A tyrosine on a strand of the target, the CRISPR-associated endoribonuclease Cas2 from Spirochaetaceae, meets three residues of the starting 63-residue minibinder, offering both hydrogen bonds and a ring to lean against.

Target sequence: MYVSIVCDFNSDNSRKVVDSILMQYGFNRVQTDTYEMNSIGDNSVSKLKLEIDRHCDAFDKVRLYQYPLDHKLVISYLHEKRWKKKIILDKSIIKG

Starting binder: SLKEKEKELSKYMKLVKEFAEKDPKGKFKMDIKFIFNMLDNKKFSIDKKLEISKLLIELLKQQ

Co-folded model of the target and the binder:
């Protein structure tokens, strides 16, 4: 699946460690605190999320924008050392 | 049809920029960074860029 990662680090140490982890996984650094990988497996993503949380503090924010299948976007976001998830599906615009 | 899709994408980008200007606290900062990065991804088809942009804009409007 495609994964894009956007980070908002409070700590320079967290930034350095997470950057090293992402580079080891094979992510491409697109810009500062921003990474992407065109093809990564589900097991690797699950393991990566645990490693990221382990090296972040409570003020660090990390978002994984996951595009696993057409018409679906999954956002995993780390907030206060907890991963949360939103699933966005391609829906017709509901007429208000 | 490719030109029509590129025009539609430009409209979505204008909407994202407008949301960014109305977001002084940076509530959508990370989503905006993602959209700009995704649009620069040369391996994504225009159709994927359009769909992801549409989904994120819908999310931004609900906030």
């Amino acid at each position: 699946m495609y994964v894009s990662i956007v980070c908002d680090f409070n700590s320079d140490n967290s930034r350095k460690v997470v950057d090293s982890i992402l580079m080891q996984y094979g992510f491409n650094r697109v810009q500062t605190d921003t990474y992407e990988m065109n093809s990564i497996g589900d097991n690797s993503v699950s393991k990566l999320k645990l490693e990221i949380d382990r090296h972040c503090d409570a003020f660090d924010k990390v978002r994984l924008y996951q595009y696993p299948l057409d018409h679906k976007l999954v956002i995993s976001y780390l907030h206060e050392k907890r991963w949360k998830k939103k699933i966005i599906l391609d829906k017709s615009i509901i007429k208000g | 049809s490719l030109k029509e899709k590129e025009k539609e994408l430009s409209k979505y980008m204008k909407l994202v920029k407008e949301f960014a200007e109305k977001d002084p606290k940076g509530k959508f900062k990370m989503d905006i960074k993602f959209i700009f990065n995704m649009l620069d991804n040369k391996k994504f088809s225009i159709d994927k860029k359009l769909e992801i942009s549409k989904l994120l804009i819908e999310l931004l409007k609900q906030q």

That tyrosine is the target's Tyr65, and the binder covers the site mainly with its helices 2 and 3. All structures and outcomes here are computed rather than measured, so real binding may differ. Each round makes one substitution in the template, the best design so far.

## Round 1: I52G

Problem: Is I52G harmful or helpful?

Solution: Harmful, the prediction says. Ile52 in helix 3 rests against the target's Tyr67, whereas glycine offers that residue only a backbone hydrogen bond. The loss of nonpolar contact probably matters, as may glycine's tendency to loosen helices.

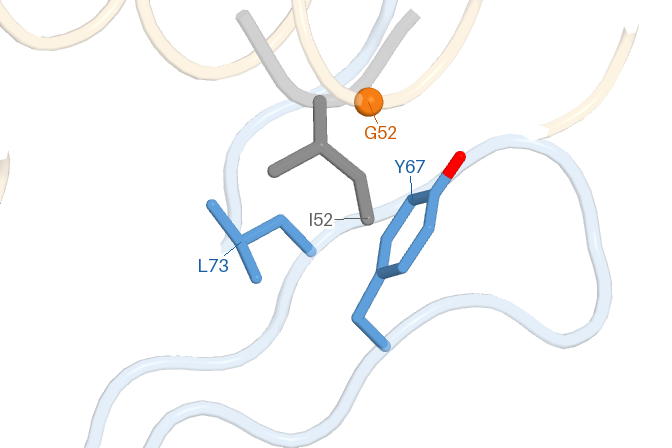
I52G beside the target's Tyr67 and Leu73, with the old side chain gray, the new residue orange and target residues blue. Dashes in these pictures mark polar contacts in a single prediction; the description keeps to bonds found in a majority of the models.

## Round 2: E51M

Problem: Would dropping E51M from the panel mean missing a better binder?

Solution: Yes, it is predicted to bind better, and it enters the template. Glu51 in helix 3 hydrogen-bonds to the target's Tyr67 and His71 but lies near its negatively charged Asp90. Methionine touches all three, and relief from charge repulsion plausibly outweighs the lost bonds.

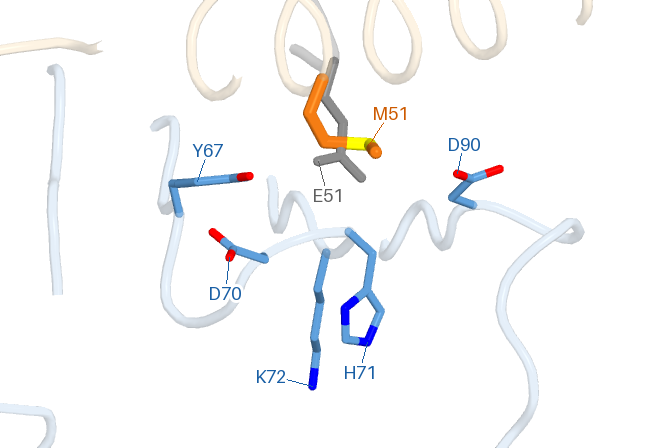
E51M with the target's Tyr67, His71 and Asp90.

## Round 3: M30K

Problem: With M30K, would the complex be more or less stable?

Solution: Much less stable, as modelled. Met30 in helix 2 nestles among the target's Val6, Cys7, Asp8, Lys61, Val62 and Arg63. Lysine gains a salt bridge to Asp8 but keeps only the Val6 and Arg63 packing, suggesting that a charge cannot replace methionine's fit.

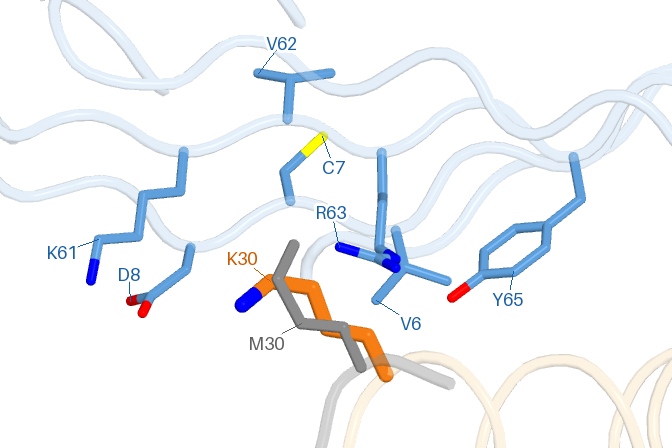
M30K among the target's Val6, Asp8 and Arg63.

## Round 4: K54I

Problem: Does K54I help or harm?

Solution: It harms predicted binding. Lys54 in helix 3 forms a salt bridge with the target's Asp90, while isoleucine finds no lasting partner. The missing charge pair is the likely cost.

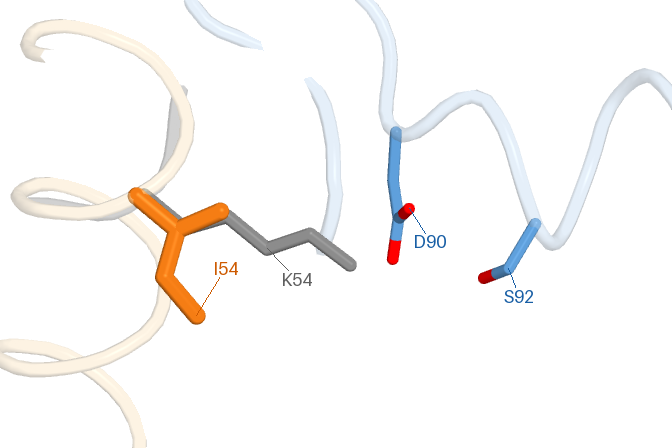
K54I near the target's Asp90 and Ser92.

## Round 5: L56Y

Problem: If we skip L56Y, do we miss a better binder?

Solution: No, expected binding declines sharply. Leu56 in helix 3 sits against the target's Leu73, but tyrosine makes no consistent target contact, and the binder's Met51 leaves the target's Tyr67. The ring may be too bulky here.

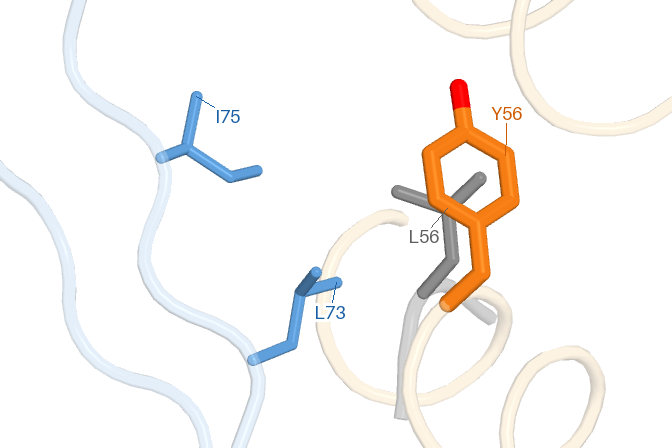
L56Y beside the target's Leu73 and Ile75.

## Round 6: N37T

Problem: Would N37T make the complex more or less stable?

Solution: More stable, by prediction, so the template takes it. Asn37 in helix 2 hydrogen-bonds to the target's Gln31; threonine instead lies against the target's Val30 and Thr34. Its methyl group seems to suit this patch, even though the binder's Lys33 loses hydrogen bonds nearby.

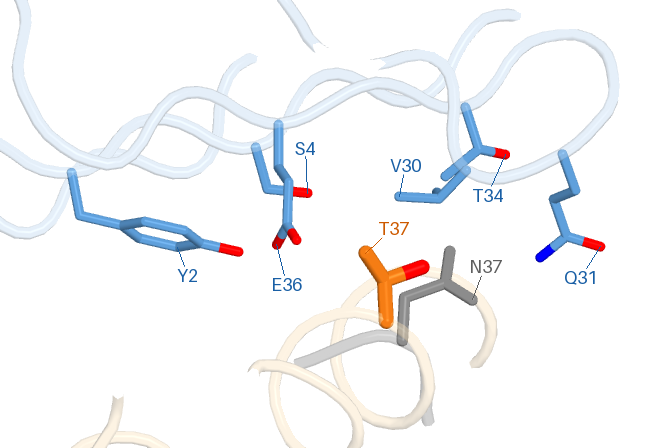
N37T with the target's Val30, Gln31 and Thr34.

## Round 7: M30G

Problem: Is M30G helpful or harmful?

Solution: Harmful, as computed. Glycine preserves the backbone hydrogen bond to the target's Tyr65 but gives up all of methionine's packing. Together with M30K, this suggests that the pocket prefers a long, uncharged side chain.

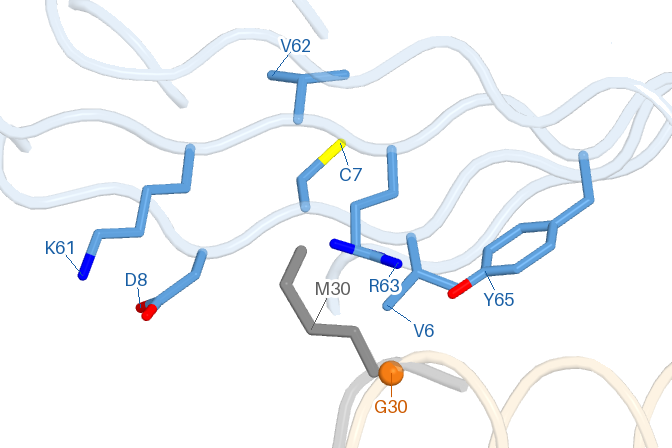
M30G among the target's Val6, Cys7, Arg63 and Tyr65.

## Round 8: F34Y

Problem: Would leaving out F34Y cost us a better binder?

Solution: No, it is predicted to bind far worse. Phe34 in helix 2 contacts the target's Ser4 and Tyr65. Tyrosine adds packing and hydrogen-bonds to the target's Ser4 and Tyr67, but the binder's Met30, Lys33 and Thr37 each lose a contact. Accommodating the hydroxyl may shift the helix, so added bonds need not mean a better fit.

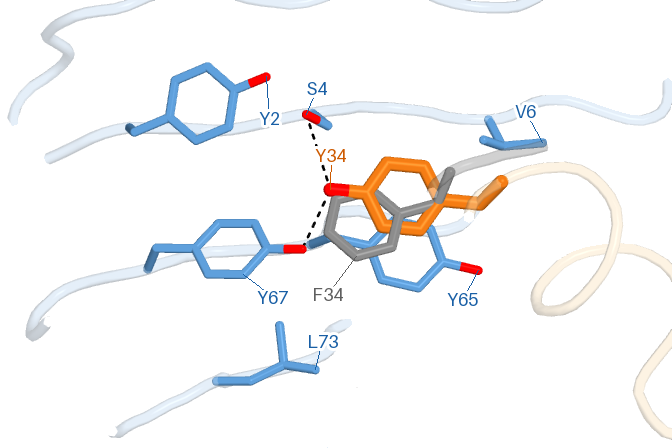
F34Y with the target's Ser4, Val6, Tyr65 and Tyr67.

## Round 9: D31I

Problem: If D31I goes in, is the complex more or less stable?

Solution: Far less stable, the prediction indicates. Asp31 in helix 2 forms a salt bridge with the target's Arg63 and hydrogen bonds with its Tyr65. With isoleucine, the binder cannot be placed reliably, so its new contacts are unknown. That polar network probably anchors the helix.

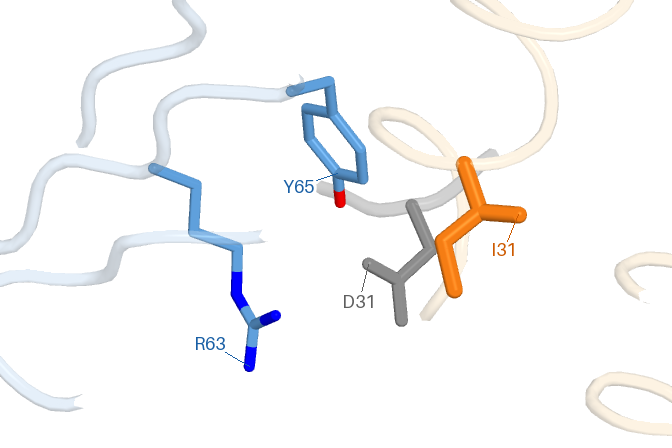
D31I beside the target's Arg63 and Tyr65.

## Round 10: F44L

Problem: Does F44L harm or help?

Solution: It helps modelled binding and joins the template. At this loop position, phenylalanine and leucine both touch the target's Tyr2, so local contacts do not explain the gain. Elsewhere, the binder's Lys33 recovers hydrogen bonds to the target's Thr34 and Thr32 backbone, which may contribute.

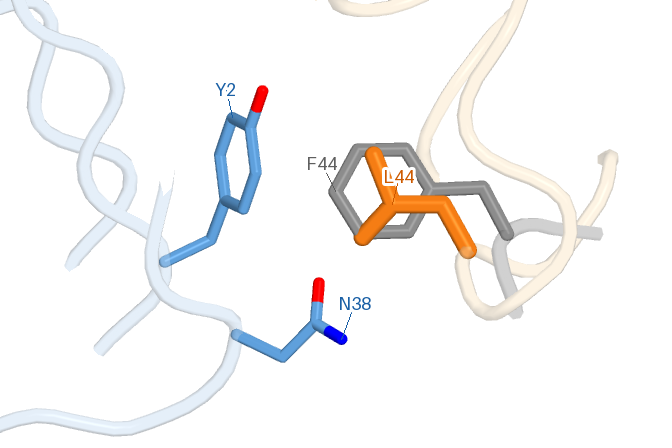
F44L near the target's Tyr2 and Asn38.

## Round 11: L56M

Problem: Do we overlook a better binder by dropping L56M?

Solution: No, predicted binding is about the same, and the template keeps leucine. Methionine retains the contact with the target's Leu73 and also reaches its Tyr65 and Ile75. A flexible chain apparently fits, though the extra reach brings no clear benefit.

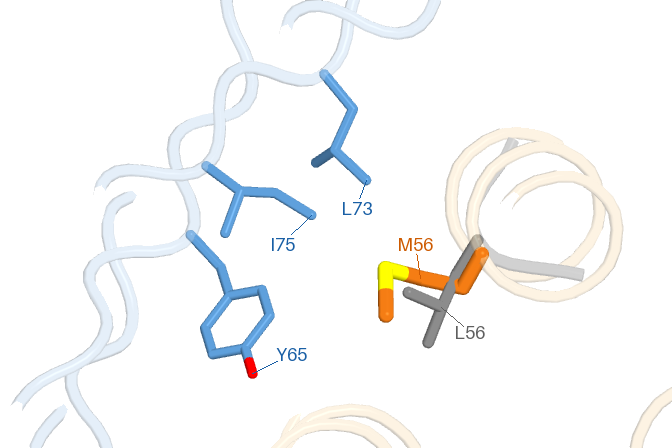
L56M with the target's Tyr65, Leu73 and Ile75.

## Round 12: L59Y

Problem: Is the complex more or less stable with L59Y?

Solution: More stable, as computed, and the substitution is carried forward. Leu59 in helix 3 touches only the target's Ile88. Tyrosine keeps that contact, extends to the target's Ile75 and Lys86, and hydrogen-bonds to its Arg63. A ring with a polar tip seems well matched to this mixed surface.

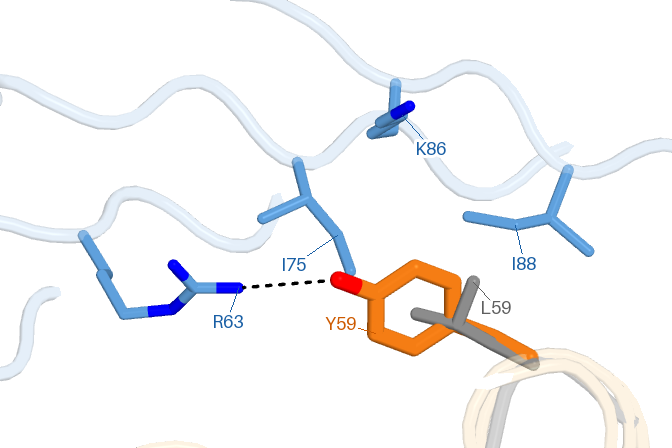
L59Y among the target's Arg63, Ile75, Lys86 and Ile88.

## Round 13: L56Y

Problem: In the present template, is L56Y harmful or helpful?

Solution: Very harmful, by prediction. Tyrosine trades the target's Leu73 for its Ile75, and the binder's Lys33 loses its hydrogen bonds. The same result in two templates strengthens the inference that position 56 has little room for a rigid ring.

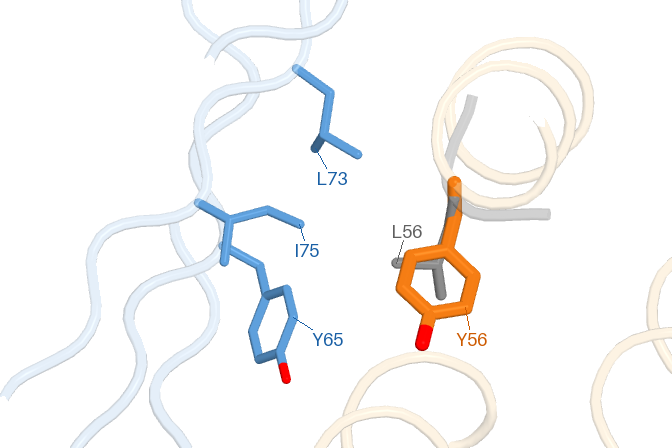
L56Y near the target's Tyr65, Leu73 and Ile75.

## Round 14: I52M

Problem: Would a panel without I52M miss a better binder?

Solution: No, it is expected to bind about equally well, so isoleucine stays. Methionine keeps the contact with the target's Tyr67 and adds its Tyr2. Given the glycine result, nonpolar bulk against Tyr67 appears to matter more than exact shape.

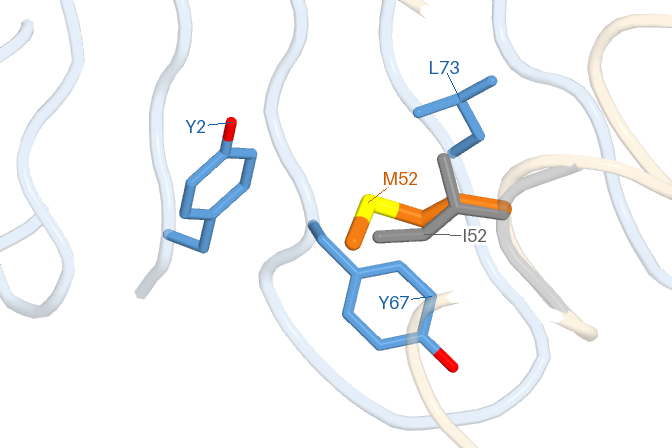
I52M beside the target's Tyr2, Tyr67 and Leu73.

## Round 15: L55Q

Problem: Would L55Q leave the complex more or less stable?

Solution: Much less stable, in the prediction. Leu55 in helix 3 lies among the target's His71, Lys72, Leu73, Ile88 and Asp90. Glutamine hydrogen-bonds to the backbones of His71 and Ile88 but no longer packs against Lys72, Leu73 or Ile88. A polar amide is probably a poor match for this largely greasy spot.

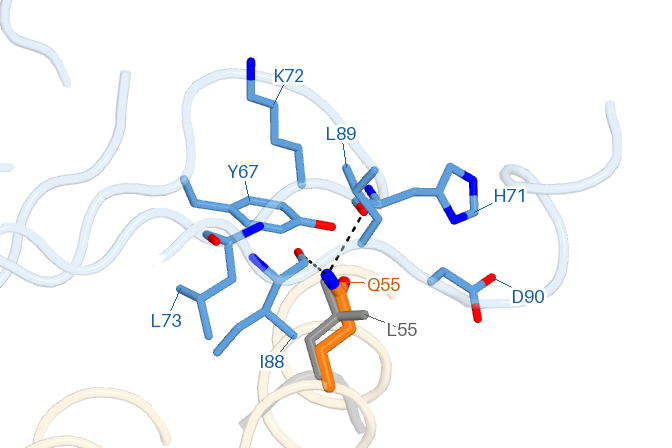
L55Q among the target's His71, Leu73, Ile88 and Asp90.

## Round 16: M51Y

Problem: Is M51Y a help or a hindrance?

Solution: A hindrance to predicted binding, so methionine stays. Tyrosine keeps methionine's partners, reaches the target's Asp70 and hydrogen-bonds to its Asp90. However, the binder's Leu55 loses some packing and its Tyr59 loses the bond to the target's Arg63, suggesting that the ring displaces its neighbours.

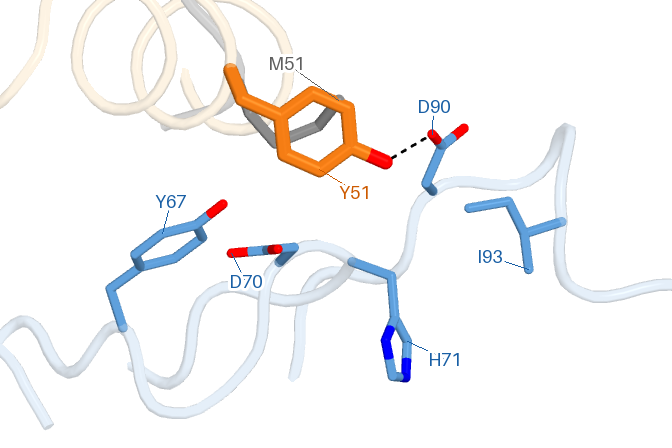
M51Y with the target's Tyr67, Asp70, His71 and Asp90.

## What this target wants

The best design overall carries N37T, F44L, E51M and L59Y. Its interface is modelled with confidence, and it is predicted to bind far better than the start.

Final binder: SLKEKEKELSKYMKLVKEFAEKDPKGKFKMDIKFIFTMLDNKKLSIDKKLMISKLLIEYLKQQ

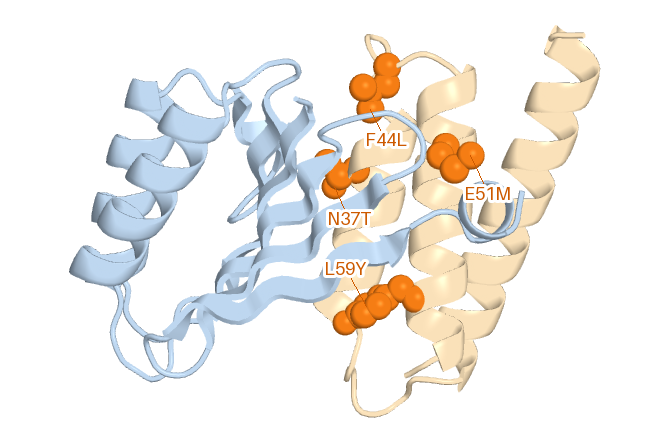
The final complex, with the target pale blue, the binder pale orange and the side chains changed by N37T, F44L, E51M and L59Y as orange spheres.

On the binder's helix 2, the predictions favor methionine filling the pocket at position 30, aspartate at 31 to engage the target's Arg63 and Tyr65, phenylalanine at 34 and threonine at 37. In the loop, they prefer leucine to phenylalanine at 44.

On helix 3, they favor nonpolar side chains without rings: methionine at 51, isoleucine or methionine at 52, leucine at 55, and leucine or methionine at 56. They also favor lysine at 54, paired with the target's Asp90, and tyrosine at 59, where both ring and hydroxyl find partners.

They argue against glycine at 30 or 52, lysine at 30, glutamine at 55, isoleucine in place of the salt-bridging residues at 31 and 54, and tyrosine at 34, 51 or 56. In these models, a new polar bond seldom makes up for disturbed packing.